The target was a DUF2007 domain-containing protein from an unclassified Chloroflexota bacterium, possibly just one domain of a longer chain. The site was a largely helical surface where hydrophobic and acidic side chains lay side by side, and the binder was an antibody Fv. Every structure and binding outcome here came from prediction, and nothing was measured.

Target sequence: MARDWVVVRVAPDQLIAEMWVDLLRQEGVPALIKPSDAVSFMGTSALSCRVLVPQERLEEAEALLADQFGDDEATAP

Starting antibody: VH: EVQLVESGGGLVQPGGSLRLSCAASGFSVRYYFIHWVRQAPGKGLEWVASIFPFKDATYYADSVKGRFTISADTSKNTAYLQMNSLRAEDTAVYYCAREKSPSSKEPALAYWGQGTLVTVSS VL: DIQMTQSPSSLSASVGDRVTITCRASQSISDDLAWYQQKPGKAPKLLIYSASKLQSGVPSRFSGSRSGTDFTLTISSLQPEDFATYYCQQTYTAPRTFGEGTKVEIK

Antibody residues carry H: or L: for the heavy or light chain and are numbered sequentially along each; residues without a prefix belong to the target.

In the starting model, H:Tyr31 of CDR-H1 lay against Met19, Asp22, Leu23, Gln68 and Phe69, with hydrogen bonds to Asp22 and the Leu23 backbone. In CDR-H2, H:Phe52 and H:Phe54 rested on Leu15 and Met19, with H:Phe54 also reaching Glu18 and Asp22. H:Arg30 paired with Asp22, and H:Lys55 with Glu18.

The first design put threonine in place of H:Tyr31, and the predicted effect was much weaker binding. No reliable complex emerged. Threonine kept a hydroxyl, but was probably too short to cover the hydrophobic patch or reach the tyrosine's hydrogen-bond partners.

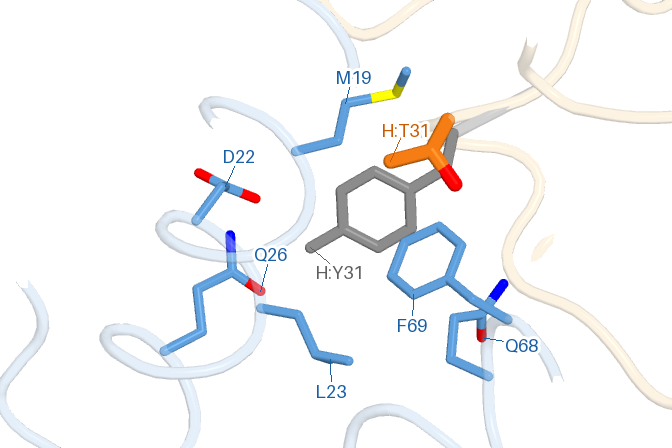
Threonine at H:31, overlaid on the earlier pose near Met19, Asp22, Leu23 and Phe69, with the old side chain gray, the new orange and the target blue. In every panel, a dashed line is a polar contact in that particular model; the discussion ignores those that don't recur across predictions.

With leucine in place of H:Arg30, we expected weaker binding than for the best design so far, still the starting antibody. Leucine could not replace the salt bridge to Asp22, and the model found no convincing pose. A positive charge appeared useful here.

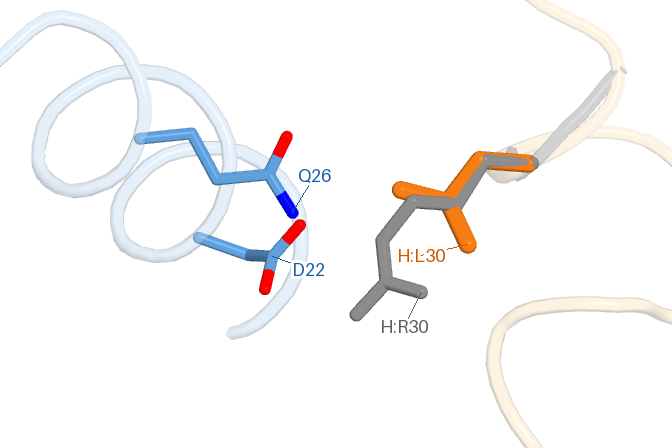
Leucine at H:30, overlaid on the earlier pose beside Asp22 and Gln26.

Valine in place of H:Tyr31, together with leucine in place of H:Phe54, was predicted to weaken binding greatly. Both rings that had lain on Met19 and Asp22 were gone, and the docking became uncertain. This design could not apportion the loss between them.

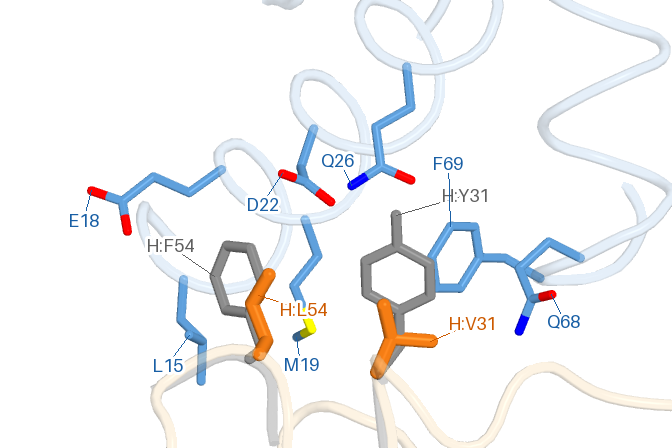
Valine at H:31 and leucine at H:54, overlaid on the earlier pose near Leu15, Met19, Asp22 and Phe69.

Serine in place of H:Ala57 and aspartate in place of H:Ser103 matched the best design so far in predicted binding. H:57 made no lasting contact either way. In CDR-H3, the aspartate sat more fully against Ile16 than serine had, but brought a negative charge near Asp13, so the effects may have cancelled. Neither mutation was kept.

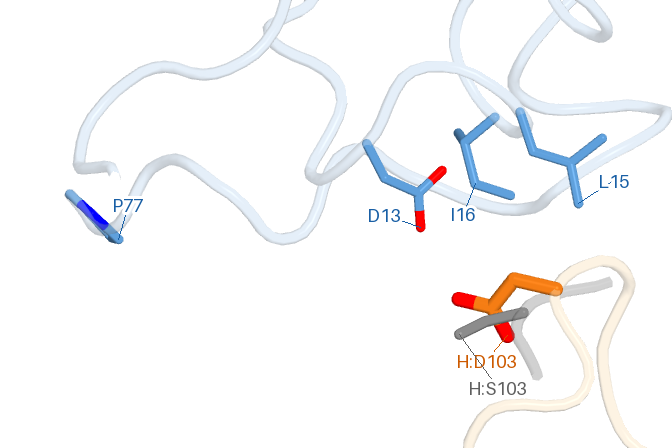
Aspartate at H:103 with Asp13, Leu15 and Ile16.

Predicted affinity fell sharply with valine in place of H:Tyr31 and methionine in place of H:Ser103. The complex could not be placed with confidence. The serine had only grazed Ile16, so losing the tyrosine was the likelier cause, though this pair did not isolate it.

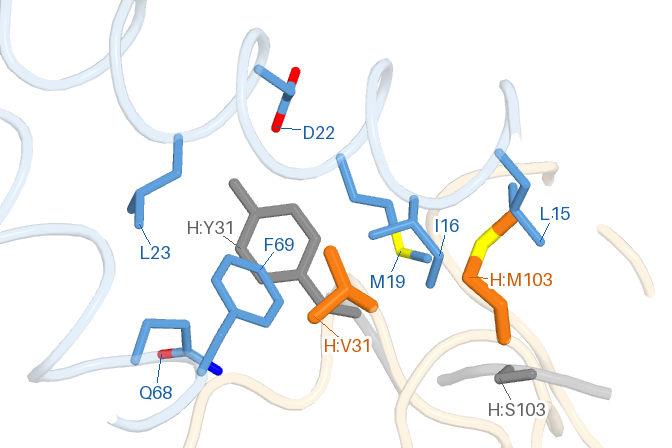
Valine at H:31 and methionine at H:103, overlaid on the earlier pose near Ile16, Met19, Leu23 and Phe69.

With threonine in place of H:Ser101, predicted binding became neither stronger nor weaker. Neither residue consistently touched the target, leaving the extra methyl group little to do. Serine stayed.

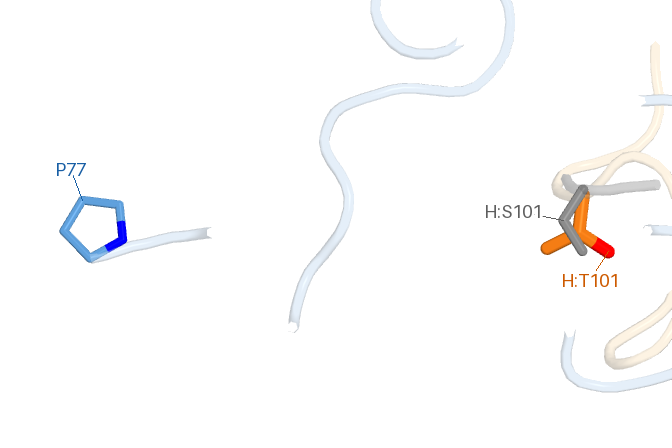
Threonine at H:101 with Pro77.

For asparagine in place of H:Tyr32, we expected binding on par with the best design so far. The tyrosine's faint contacts with Gln68 and Phe69 disappeared, as did the contact between H:Pro102 and Phe69. These apparently contributed little, and the mutation was not retained.

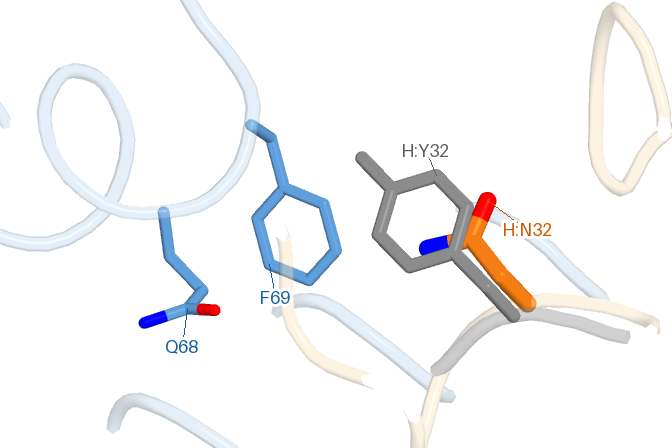
Asparagine at H:32 with Gln68 and Phe69.

Tryptophan in place of H:Phe27, with histidine in place of H:Tyr31, weakened predicted binding severely. There was no trustworthy pose to inspect. H:Phe27 had only brushed Gln68, so suspicion fell on histidine, whose smaller, more polar ring might not span the tyrosine's patch. A cost from tryptophan remained possible.

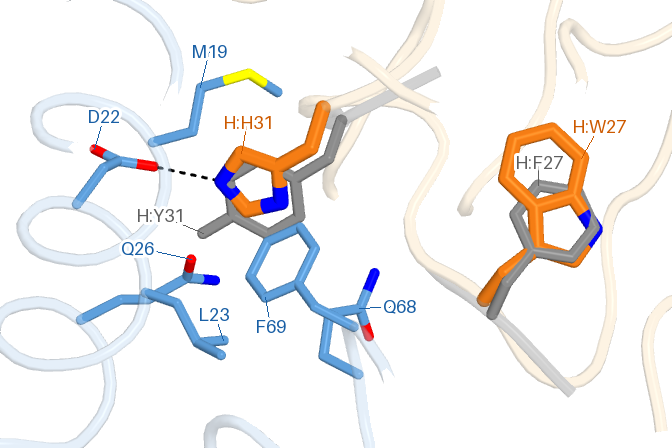
Histidine at H:31 and tryptophan at H:27, with Met19, Asp22, Leu23, Gln68 and Phe69.

Leucine in place of H:Phe54, this time alone, fell far below the best design so far in predicted binding. The antibody no longer docked convincingly. Hydrophobicity was apparently not enough: the broad, flat ring probably covered Leu15, Glu18, Met19 and Asp22 in a way that a branched chain could not.

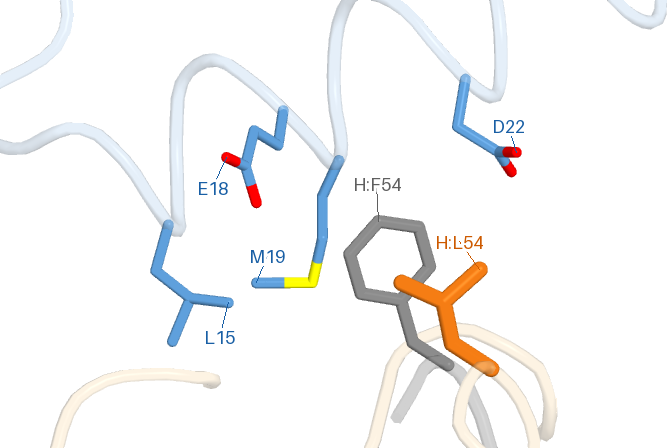
Leucine at H:54, overlaid on the earlier pose with Leu15, Glu18, Met19 and Asp22.

Predicted affinity improved with arginine in place of H:Phe27 and histidine in place of H:Tyr32. The pose shifted, and both formerly marginal positions engaged. The arginine lay along Gln68, hydrogen-bonded to the Asp67 backbone and formed a salt bridge with Asp71, while the histidine hydrogen-bonded to Gln68. Polar side chains plausibly suited this acidic helix end, though the credit could not be divided. Both mutations were carried forward in the new best design so far.

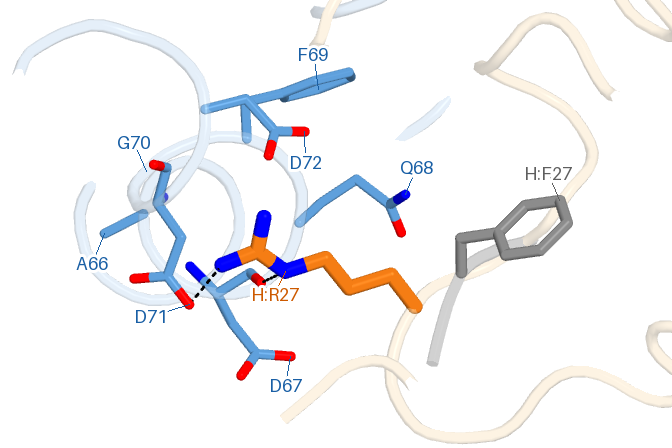
Arginine at H:27 with Asp67, Gln68 and Asp71.

The predicted effect of arginine in place of H:Tyr31 and threonine in place of H:Ser104 was far weaker binding. No dependable pose was found. H:Ser104 had made no stable contact, which pointed toward H:31: even with Asp22 nearby, a flexible, charged chain seemed a poor substitute for a ring on Met19, Leu23 and Phe69.

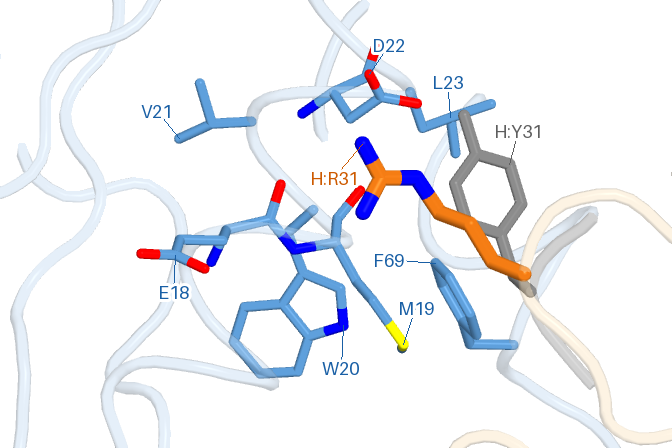
Arginine at H:31, overlaid on the earlier pose near Met19, Asp22, Leu23 and Phe69.

With asparagine in place of H:Phe54, we expected much weaker binding than for the best design so far. The docking again became unreliable. A polar replacement had now fared as badly as an aliphatic one, suggesting that the ring's size and shape mattered over Leu15 and Met19.

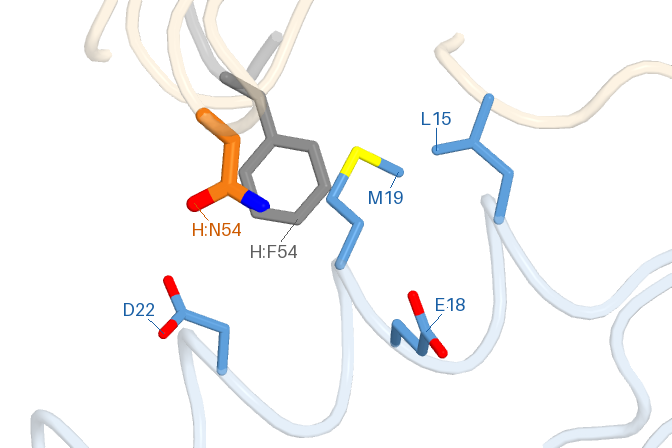
Asparagine at H:54 with Leu15, Glu18, Met19 and Asp22.

Arginine in place of H:Tyr111 was predicted to strengthen binding. This CDR-H3 tyrosine had only skimmed Asp71 and Asp72. Arginine formed a salt bridge with Asp72 and hydrogen bonds to Thr75 and the Glu73 backbone. Nearby, H:Ala110 met Asp72, L:Gln55 bonded to that residue's backbone, and H:Ser101 settled against Phe69. A long, positive hydrogen-bond donor probably helped hold the target's acidic tail, and the mutation was kept.

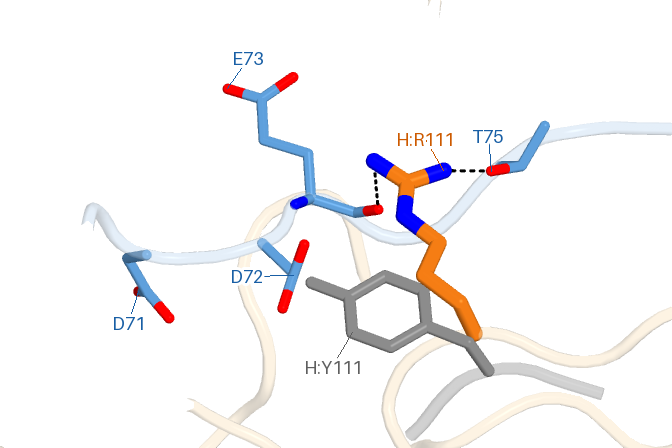
Arginine at H:111 with Asp71, Asp72, Glu73 and Thr75.

Threonine in place of H:Arg27 underperformed this new best in predicted binding. By then, the arginine lay on Gln68 and Gly70, bonded to the backbones of Asp67, Gln68 and Gly70, and paired with Asp72. Threonine made no lasting contact, presumably for lack of reach. The hydrogen bonds from H:Ser28 to Gln68 and from L:Gln55 to Asp72 also vanished, along with H:Ser101's contact with Phe69.

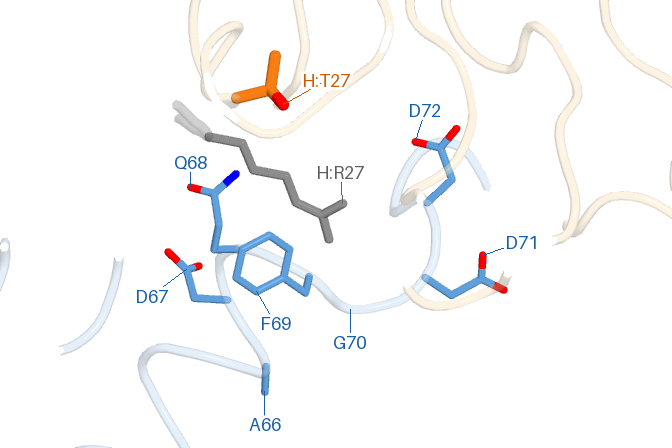
Threonine at H:27 with Asp67, Gln68, Gly70 and Asp72.

Predicted affinity was roughly retained with tyrosine in place of H:Arg27. Yet tyrosine only grazed Gln68, and the H:Arg111–Asp72, H:Ser101–Phe69 and H:Ser103–Trp20 interactions were lost, while H:Ser103 gained contact with Ile16. The contacts did not explain the tie. Positive charge at H:27 was apparently dispensable here, and bulk may have been what threonine lacked. Arginine stayed.

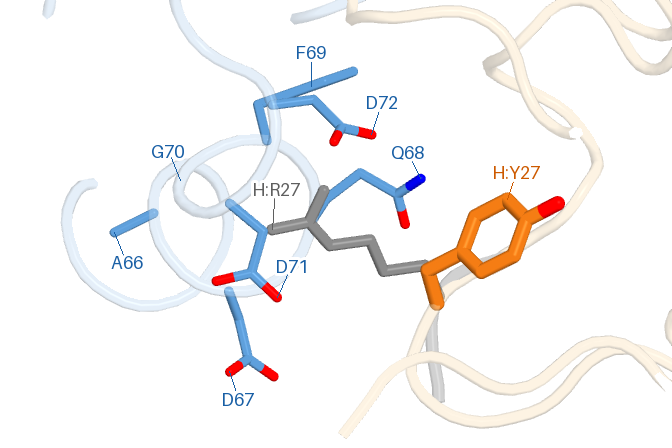
Tyrosine at H:27 with Asp67, Gln68, Gly70 and Asp72.

The computed effect of asparagine in place of H:Tyr31 and tyrosine in place of H:Arg98 was much weaker binding. The model gave no credible complex. One mutation removed the central ring and the other a CDR-H3 salt bridge to Asp72, so either or both could have been responsible.

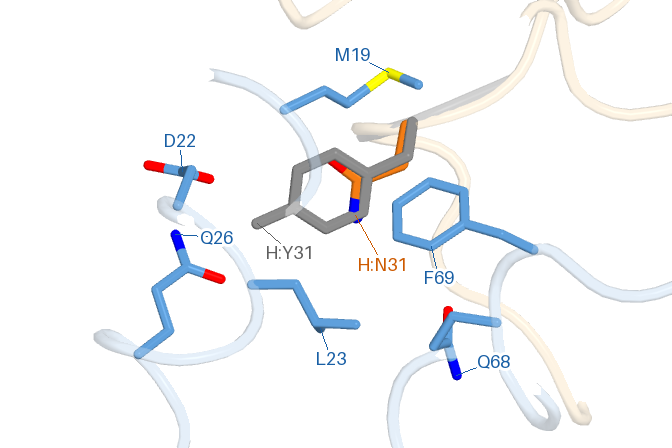
Asparagine at H:31 with Met19, Asp22, Leu23 and Phe69.

With arginine in place of H:Ser28 and lysine in place of H:Arg30, we expected stronger binding than for the best design so far. H:Arg28 kept its backbone hydrogen bond to Gln68 and added packing against it, while lysine preserved the salt bridge to Asp22. H:Ser101 gained a bond to the Phe69 backbone, but the H:Lys55–Glu18 and H:Arg111–Asp72 salt bridges and H:Arg27's packing on Gly70 were lost. With such mixed changes, the source of the gain was unclear. Both mutations were carried forward.

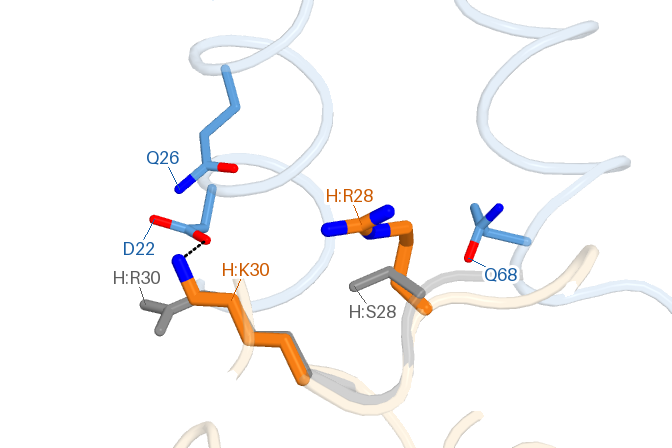
Arginine at H:28 and lysine at H:30 with Asp22, Gln26 and Gln68.

Isoleucine in place of H:Pro102 strengthened predicted binding. In the preceding model, proline had rested only on Met19, whereas isoleucine reached Leu15, Ile16 and Met19. Fuller coverage of this hydrophobic patch probably outweighed the loss of H:Ser101's hydrogen bond to Phe69, and the mutation was kept.

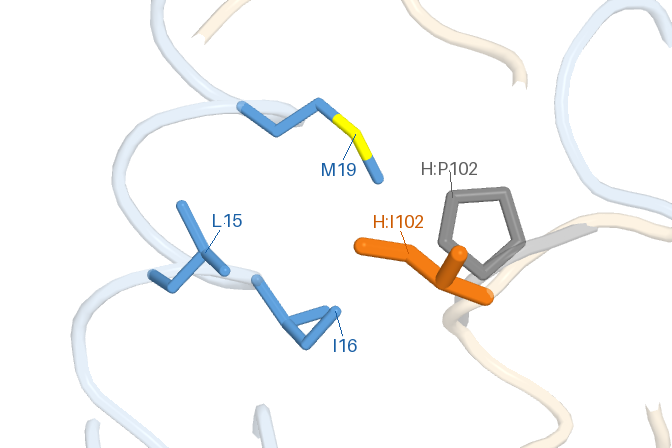
Isoleucine at H:102 with Leu15, Ile16 and Met19.

That design was the best overall, carrying H:Arg27, H:Arg28, H:Lys30, H:His32, H:Ile102 and H:Arg111. Its interface was modelled with confidence, and its predicted binding was far stronger than the starting antibody's.

Final antibody: VH: EVQLVESGGGLVQPGGSLRLSCAASGRRVKYHFIHWVRQAPGKGLEWVASIFPFKDATYYADSVKGRFTISADTSKNTAYLQMNSLRAEDTAVYYCAREKSISSKEPALARWGQGTLVTVSS VL: DIQMTQSPSSLSASVGDRVTITCRASQSISDDLAWYQQKPGKAPKLLIYSASKLQSGVPSRFSGSRSGTDFTLTISSLQPEDFATYYCQQTYTAPRTFGEGTKVEIK

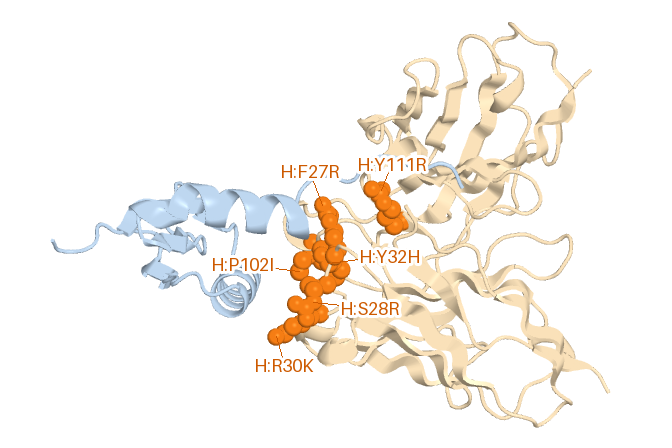
The whole final complex, with the target pale blue, the antibody pale orange and side chains that differ from the start as orange spheres.

The predictions favored, above all, keeping H:Tyr31 over Met19, Leu23 and Phe69, where it could also hydrogen-bond to Asp22, and H:Phe54 over Leu15 and Met19. Every design that replaced either ring fared far worse. Beside them, the predictions favored a branched hydrophobic side chain at H:102, covering Leu15, Ile16 and Met19.

Around that core, they favored positive charge at H:30 facing Asp22, arginine at H:111 along the acidic tail, and a large residue at H:27, where arginine and tyrosine performed alike. H:Arg28 and H:His32 fitted against Gln68, though each was tested only in a pair. The choices to avoid were smaller or non-aromatic residues at H:31 and H:54, an uncharged replacement such as leucine at H:30, and a short side chain at H:27.